User: An arginine stands out at this site, a long, charged side chain just after a methionine and an isoleucine on one strand. What protein is it in?

Reply: A FlgD/Vpr Ig-like domain-containing protein from a Gemmatimonadota bacterium. All structures and binding outcomes here are computed, not measured.

User: The target sequence is MHANAPNPFNAETIISFDLPDAGEARLAVFNLAGQQVAQLIDRPLDAGHHTYRWNARTDDGRPLATGVYLYRLEALGMIRSGKRLLLR

The starting antibody Fv is VH: QVQLVQSGAEVKKPGSSVKVSCRASGGTFNDNAISWVRQAPGQGLEWMGGIIPVFGSTHYAQKFQGRVTITADASTSTAYMELSSLRSEDTAVYYCARSRDADEDEGFVDEYLFAYWGQGTLVTVSS VL: AIRMTQSPSSVSASVGDRVTITCRASQSISSWLAWYQQKPGKAPKLLIYSASTLQSGVPSRFSGSGSGTDFTLTISSLQPEDFATYYCQQQLSYEVTFGPGTKVDIK

Predicted complex (target, then binder):
């Protein structure tokens, strides 16, 4: 039984979060070596619910390999993270 | 099971430094923030700072900026907190704490929500 | 930094009592509040996060409510193992701050 296994995705995933107030937000994706592979959001966002569809590609459009990736959301002084398993 | 095991109690003189270790086991080390929280005798909890090991990124409470250094060694699954220029008011129990893992359906977890705690390390600063 | 206060500072109660503890933030923190229990000589234990979500393994007699600046921890029927100090923590800012604590003692 693998209680801590990350949820898998194939080629696209939906990343959702809520902001209690408007402010600057940064959402980036990292490999397990800590290298940033994509920057998905780096701009002001309104308060409320946000949804971003990510296509599992680097910022220059290259597809990412199968593996576990870390998502880091920084907004309003918050730091939150998640992880997902990409399956090719 | 995630476990955090800290180094033993220390007695220090004013003006010196202390370095407390926190060894993690039973889970992944790199992915979750490790924070340091202290508690002076009879007092409340005071967050000092934290590190997310895979990124090496640190955040410190303003009160401790310049006196505290938090590091991590992924090869030993150990985080460290070093507090310099010790004073008698630094006498406290020092805890390491780790963020909660995401549930299967959660997108994000708060890196500064402390689900796992070490046993605490008493640091006594006396002249 | 977001300042947190708690009330009362202590309460004397008997087994079976309903105990209510409040926490107030110096600015709105939406629902981003956690509660911890600490017994003497022990590390804190996470009870509730996001104002009302019970941490796994925490008995259902514990509940949390509130949003904005005012939050409440309730123990519906106090048990002998619940005599402890309770702390709130804001989850909004990375510069983590705790409330000063509320001690729940035997009457």
């Amino acid at each position: 039984m693998h209680a801590n296994a990350p949820n898998p995705f194939n080629a696209e995933t939906i990343i959702s979060f809520d902001l209690p107030d408007a402010g600057e937000a940064r959402l980036a994706v990292f490999n397990l070596a800590g290298q940033q592979v994509a920057q998905l959001i780096d701009r002001p966002l309104d308060a409320g619910h946000h949804t971003y569809r990510w296509n599992a590609r680097t910022d220059d459009g290259r597809p990412l390999a199968t593996g576990v990736y870390l998502y880091r959301l920084e907004a309003l002084g918050m730091i939150r993270s998640g992880k997902r398993l990409l399956l090719r | 099971q995630v476990q955090l095991v800290q180094s033993g109690a220390e007695v220090k003189k004013p003006g010196s430094s202390v370095k407390v270790s926190c060894r993690a086991s039973g889970g992944t080390f790199n992915d979750n923030a490790i924070s340091w929280v202290r508690q002076a005798p009879g007092q409340g909890l005071e967050w000092m700072g934290g590190i997310i090991p895979v990124f090496g990124s640190t955040h410190y409470a303003q009160k401790f900026q310049g006196r505290v250094t938090i590091t991590a060694d992924a090869s030993t699954s150990t985080a460290y907190m070093e507090l310099s220029s010790l004073r008698s008011e630094d006498t406290a129990v020092y805890y390491c704490a780790r963020s909660r893992d995401a549930d299967e359906d959660e997108g994000f977890v708060d890196e500064y929500l402390f689900a796992y705690w070490g046993q605490g390390t008493l640091v006594t600063v006396s002249s | 930094a977001i300042r947190m206060t708690q009330s009362p500072s202590s309460v004397s109660a008997s087994v079976g009592d309903r105990v209510t503890i409040t926490c107030r933030a110096s600015q709105s923190i939406s629902s981003w509040l956690a509660w911890y229990q600490q017994k003497p000589g022990k590390a804190p234990k996470l009870l509730i996060y996001s104002a009302s979500t019970l941490q796994s393994g925490v008995p259902s007699r514990f509940s949390g409510s509130g949003s904005g600046t005012d939050f409440t921890l309730t123990i519906s029927s106090l048990q002998p193992e619940d005599f402890a100090t309770y702390y709130c923590q804001q989850q909004l800012s990375y510069e983590v701050t705790f409330g000063p604590g509320t001690k729940v003692d035997i009457k």

Reply: H: and L: mark its heavy and light chains, each numbered sequentially; unprefixed residues are the target's. The starting design has no reliable modelled pose.

User: So there are no contacts to go on. What happens to binding with H:phenylalanine 55 to serine, H:glycine 107 to isoleucine, H:aspartate 110 to proline and L:tryptophan 32 to phenylalanine?

Reply: Predicted binding weakens. The pose remains uncertain, so contacts explain nothing, and the start stays the running best.

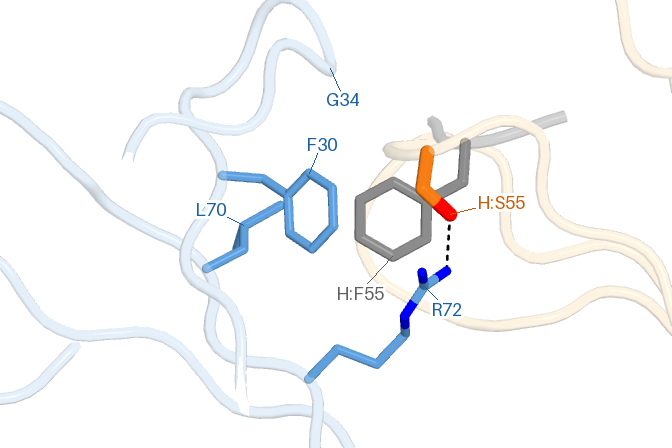
H:phenylalanine 55 to serine near Phe30 and Arg72, with the old side chain gray, the new orange and the target blue. Only one of the repeated predictions is pictured each time, with dashes for its possible hydrogen bonds; the text follows the consensus of the predictions, so the two can differ.

User: Does H:glutamate 104 to isoleucine, in CDR-H3, reduce affinity?

Reply: No, predicted affinity increases, making this the running best. A credible pose appears, with H:Ile104 against Val68, Lys83 and Leu85. That largely greasy patch probably suits a hydrocarbon better than a carboxylate.

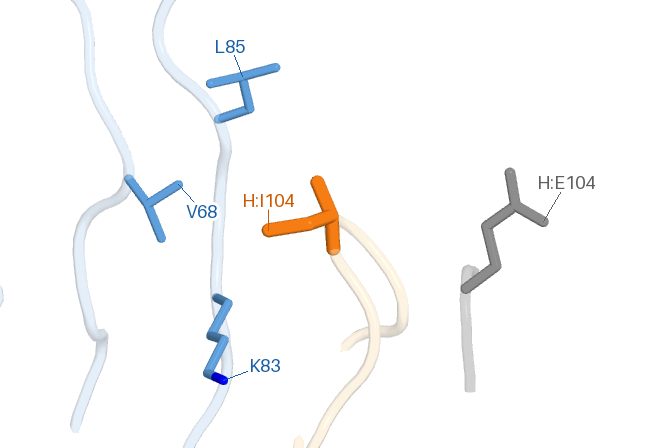
H:glutamate 104 to isoleucine beside Val68, Lys83 and Leu85.

User: H:Val109 makes a backbone hydrogen bond with Ser81. With H:valine 109 to glutamine, would the binder hold more firmly?

Reply: No, about as firmly in the model, so the running best stands. The bond persists, presumably because it needs only main-chain atoms.

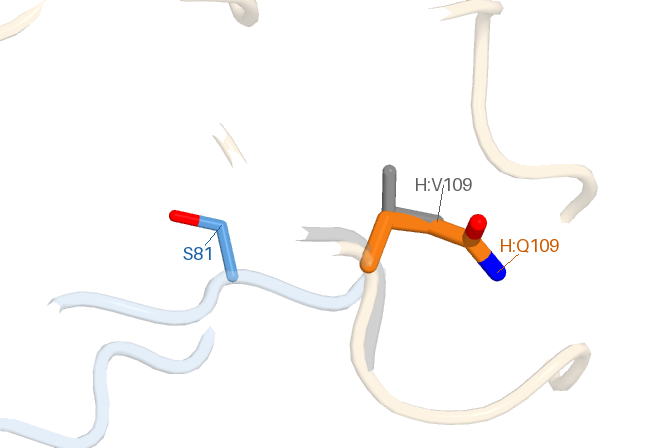
H:valine 109 to glutamine beside Ser81.

User: Take H:valine 54 to threonine, H:aspartate 105 to serine, H:phenylalanine 108 to tyrosine and L:tyrosine 94 to phenylalanine. H:Val54 touches Leu70, H:Asp105 and L:Tyr94 bond backbone to backbone with Lys83 and Gly77 respectively, and H:Phe108 nestles among Ile15, Phe17, Leu27, Tyr71 and Leu73. Is this a gain in affinity?

Reply: No, predicted affinity falls sharply and the pose becomes unreliable. Hydroxyls at hydrophobic contacts may be costly, but no single mutation can be blamed.

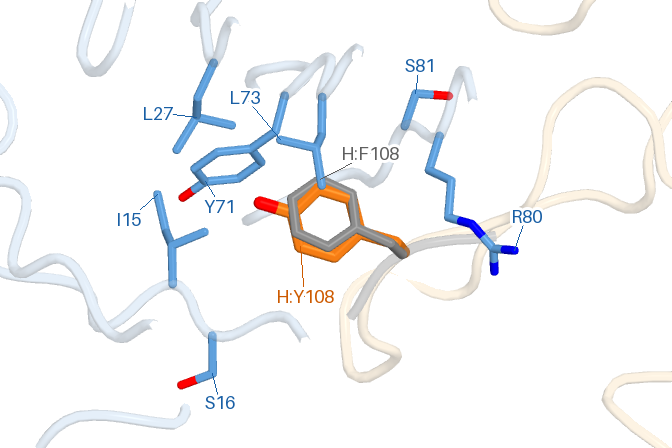
H:phenylalanine 108 to tyrosine among Ile15, Leu27, Tyr71 and Leu73.

User: What happens with H:threonine 28 to serine, H:phenylalanine 108 to leucine, H:glutamate 111 to asparagine and L:tyrosine 94 to arginine? H:Thr28 grazes Lys83, and H:Glu111 hydrogen-bonds to Ile79 and Ser81.

Reply: Predicted binding is roughly unchanged, so none is kept. H:Ser28 loses contact, H:Leu108 misses Ile15 and Leu27, H:Asn111 holds only Ser81, and L:Arg94 keeps the Gly77 bond while adding Ile79. The pocket apparently tolerates a smaller hydrophobe, at least in this company.

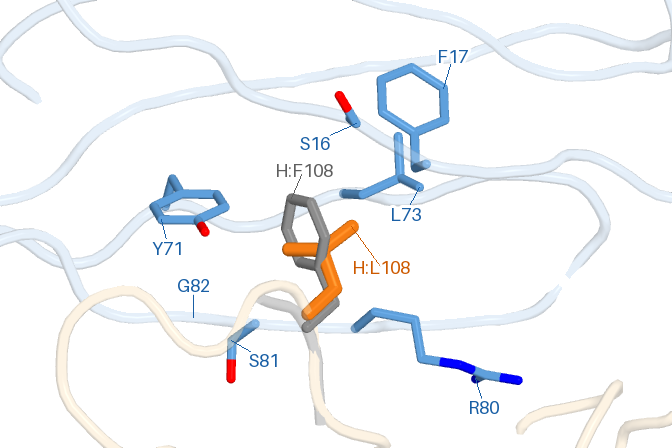
H:phenylalanine 108 to leucine among Phe17, Tyr71 and Leu73.

User: H:Asp105 meets Lys83 through its backbone. Does H:aspartate 105 to alanine reduce affinity?

Reply: Yes, computed affinity decreases, and the pose is no longer dependable. Alanine could make the same bond, so the contacts don't explain this; aspartate may help shape the loop.

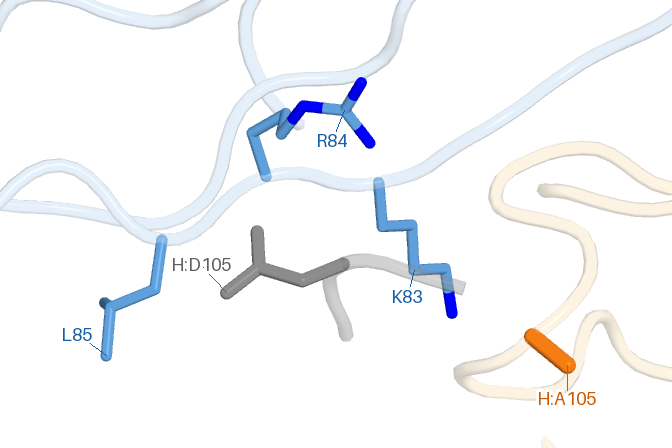
H:aspartate 105 to alanine near Lys83, Arg84 and Leu85.

User: H:Gly107 brushes Ser81, Gly82 and Arg84. Would H:glycine 107 to lysine give a firmer hold?

Reply: No, the predicted hold is similar, and glycine stays. The lysine only skims Ser81, so there seems to be room but little to grip.

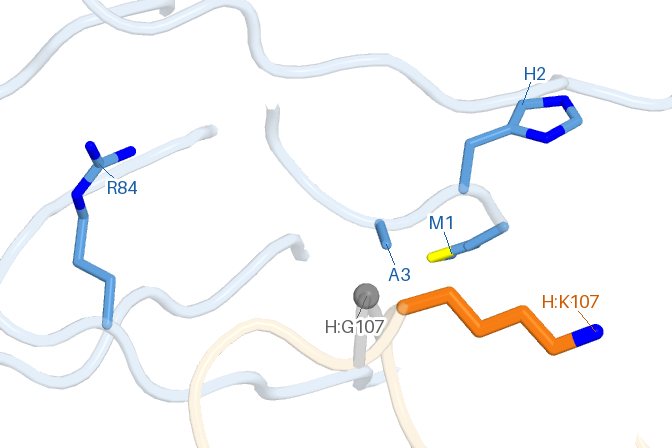
H:glycine 107 to lysine near Met1, His2, Ala3 and Arg84.

User: H:Asp31 forms a salt bridge with Lys83, and L:Trp32 leans on Arg80. Do H:aspartate 31 to glutamate and L:tryptophan 32 to tyrosine gain affinity?

Reply: Yes, predicted affinity improves, and both join the running best. H:Glu31 keeps the bridge and reaches Leu70, while L:Tyr32 touches Pro20 and Met78 and hydrogen-bonds to the Asp18 backbone. The extra reach, the hydroxyl or both may help.

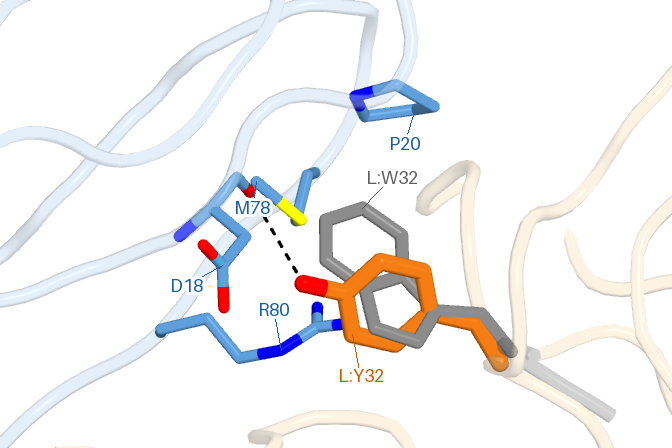
L:tryptophan 32 to tyrosine near Asp18, Pro20, Met78 and Arg80.

User: H:Phe55 lies against Phe30, Gly34 and Arg72. What happens with H:phenylalanine 55 to valine?

Reply: Modelled binding gets weaker. Valine retains only Phe30, and although neighbours take up the lost contacts, they probably cannot replace a broad ring.

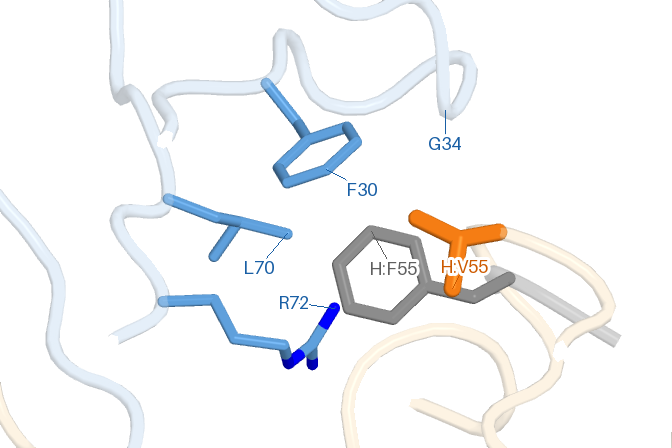
H:phenylalanine 55 to valine near Phe30, Gly34 and Arg72.

User: H:Ala102 just grazes Ser81, Gly82 and Lys83. Does H:alanine 102 to leucine reduce affinity?

Reply: No, predicted affinity rises, and this becomes the running best. Leucine settles against Ser81 and Lys83, with a backbone hydrogen bond to the latter. It likely fills space that alanine leaves empty.

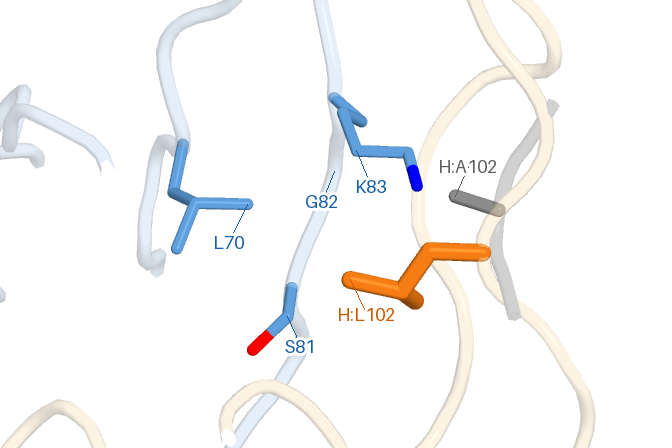
H:alanine 102 to leucine beside Ser81, Gly82 and Lys83.

User: L:Gln91's backbone hydrogen-bonds to Arg80. Would L:glutamine 91 to tyrosine hold more firmly?

Reply: No, about as firmly by prediction, so it is set aside. The tyrosine makes no lasting target contact, suggesting the bond matters little here.

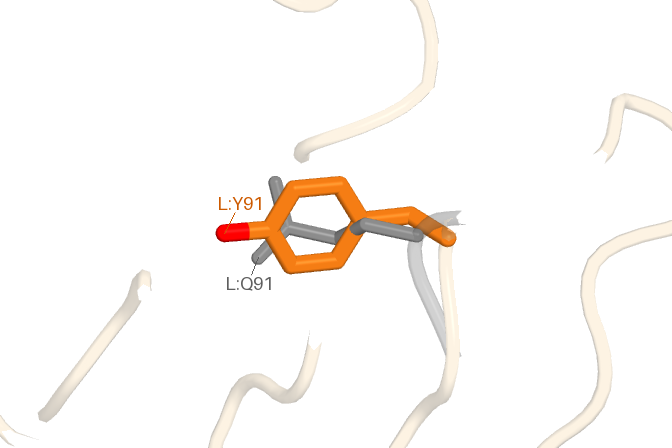
L:glutamine 91 to tyrosine, with no target residue close enough to draw.

User: H:Glu31 now rests against Leu70 and Lys83, with its salt bridge intact. Is H:glutamate 31 to aspartate a gain?

Reply: No, it reduces predicted affinity. The bridge survives, but the packing against Lys83 goes, as does H:Leu102's hydrogen bond. Length seems to matter beyond charge, so glutamate stays.

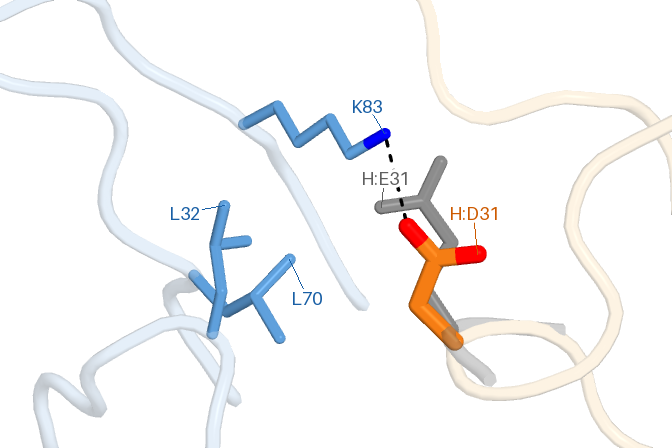
H:glutamate 31 to aspartate near Leu70 and Lys83.

User: What happens with H:phenylalanine 55 to serine, H:isoleucine 104 to aspartate, H:valine 109 to arginine and L:tyrosine 94 to arginine? The first two cover the Phe30 and Val68 patches; the others bond to Ser81 and Gly77.

Reply: Predicted binding gets much weaker. Both arginines keep those backbone bonds, but H:Ser55 hardly reaches the target, H:Asp104 loses contact, and H:Asp105's bond disappears. Lost hydrophobic packing is a plausible cause, though this trial cannot apportion it.

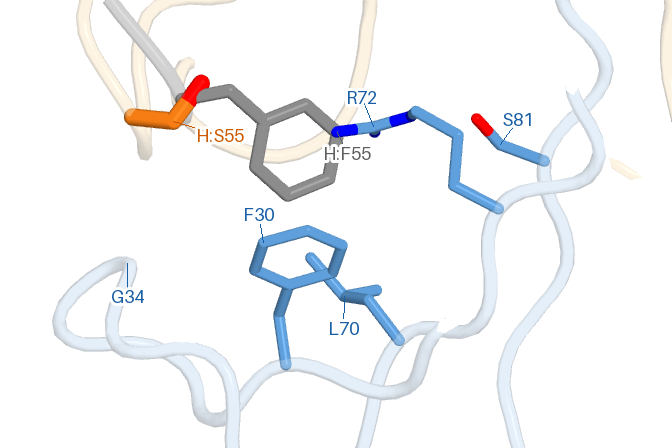
H:phenylalanine 55 to serine near Phe30, Leu70 and Arg72.

User: H:His59 touches Ile79. Does H:histidine 59 to serine reduce affinity?

Reply: Yes, computed affinity decreases. Serine makes no stable contact, probably being too short to reach Ile79.

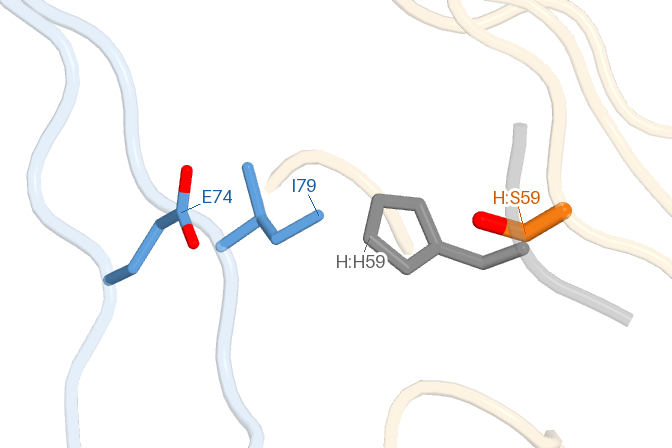
H:histidine 59 to serine near Glu74 and Ile79.

User: Consider H:glutamate 106 to aspartate, H:valine 109 to glutamine, H:glutamate 111 to histidine and L:glutamine 91 to tyrosine. H:Glu106 has no settled contact, H:Val109 bonds to Ser81, H:Glu111 to Ile79 and Ser81, and L:Gln91 to Arg80. Would the hold be firmer?

Reply: Yes, far firmer in the prediction, and all enter the running best. H:Asp106's backbone bonds to Arg84, and H:His111 lies against Ile79 and Arg80 while still bonding to Ser81. H:Gln109 and L:Tyr91 keep their positions' backbone bonds. Each of those two changes little alone in earlier designs, which points to the other pair or to cooperation.

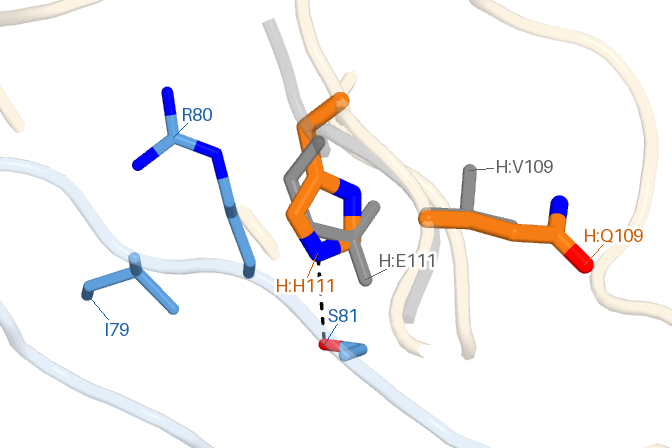
H:glutamate 111 to histidine and H:valine 109 to glutamine along Ile79, Arg80 and Ser81.

User: H:Thr28 only brushes Lys83. Is H:threonine 28 to aspartate a gain-of-affinity mutation?

Reply: No, predicted affinity is essentially unchanged, and threonine stays. A salt bridge with Lys83 forms, perhaps adding little because H:Glu31 already pairs with that charge.

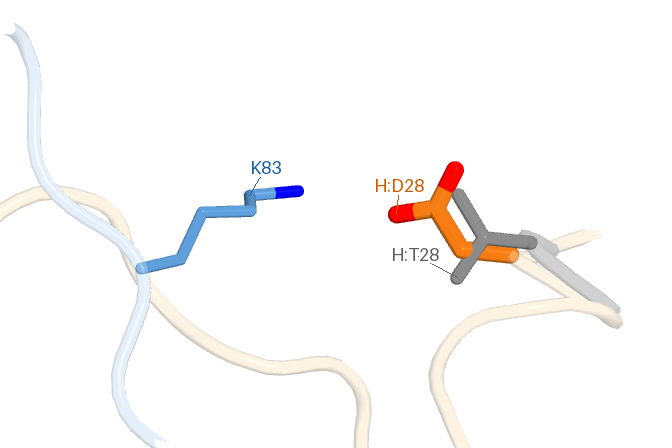
H:threonine 28 to aspartate beside Lys83.

User: H:Phe55 contacts Phe30 and Arg72, while L:Tyr94 bonds to Gly77 and touches Met78. What happens with H:phenylalanine 55 to valine plus L:tyrosine 94 to isoleucine?

Reply: Predicted binding weakens greatly. The pose shifts, putting H:Val55 on Ile79 and L:Ile94 on Pro20. The valine is unfavorable alone in an earlier design; the isoleucine's share is unclear.

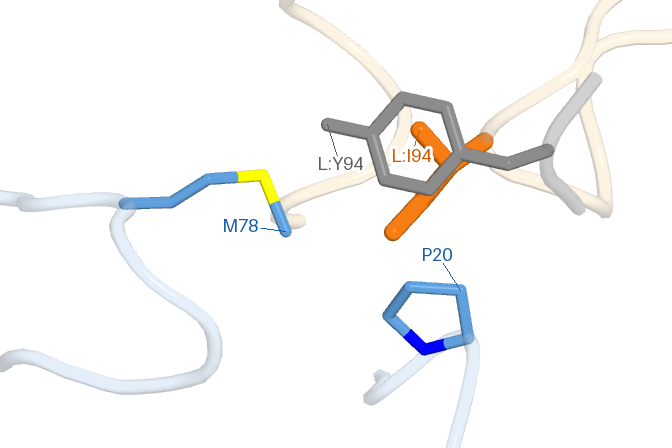
L:tyrosine 94 to isoleucine near Pro20 and Met78.

User: Starting from those same Gly77 and Met78 contacts, does L:tyrosine 94 to leucine reduce affinity?

Reply: No, predicted affinity holds steady, and the running best stands. Leucine keeps the Gly77 bond and Met78 contact, so the ring seems dispensable.

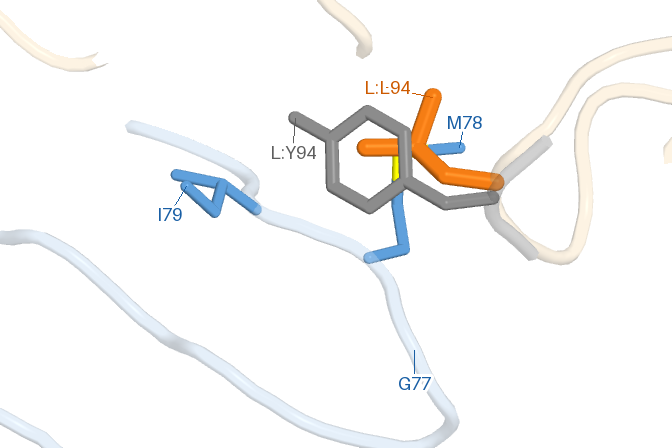
L:tyrosine 94 to leucine near Gly77, Met78 and Ile79.

User: Which design is best overall?

Reply: The one carrying H:Glu31, H:Leu102, H:Ile104, H:Asp106, H:Gln109, H:His111, L:Tyr32 and L:Tyr91, predicted to bind far better than the start, with a confidently modelled interface.

Its sequence is VH: QVQLVQSGAEVKKPGSSVKVSCRASGGTFNENAISWVRQAPGQGLEWMGGIIPVFGSTHYAQKFQGRVTITADASTSTAYMELSSLRSEDTAVYYCARSRDLDIDDGFQDHYLFAYWGQGTLVTVSS VL: AIRMTQSPSSVSASVGDRVTITCRASQSISSYLAWYQQKPGKAPKLLIYSASTLQSGVPSRFSGSGSGTDFTLTISSLQPEDFATYYCQQYLSYEVTFGPGTKVDIK

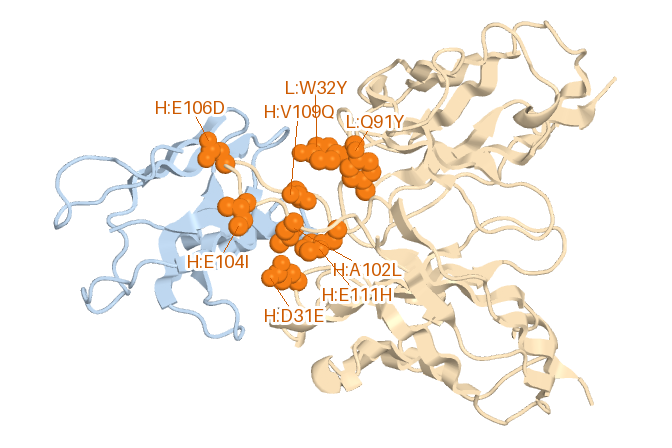
The final complex, with the target pale blue, the binder pale orange and the changed side chains as orange spheres.

User: What does this target want from a binder?

Reply: The predictions favor a CDR-H3 running along the strand from Ile79 to Leu85, with backbone bonds from H:Asp105 and H:Gln109. Hydrophobic side chains anchor it: H:Leu102 against Ser81 and Lys83, H:Ile104 by Val68 and Leu85, and H:Phe108 in the pocket around Phe17 and Tyr71. Nearby, they favor a ring at H:55 over Phe30 and Arg72, and histidine over serine at H:59.

The basic residues get acidic partners, H:Glu31 for Lys83 and H:Asp110 for Arg80, the arginine that H:His111 and L:Tyr32 also flank. H:109 and L:94, which bond through their backbones, allow some variety.

The predictions argue against an acid at H:104, shrinking H:31 or H:55, and alanine at H:105, and they show no reward for adding another salt bridge to Lys83 from H:28.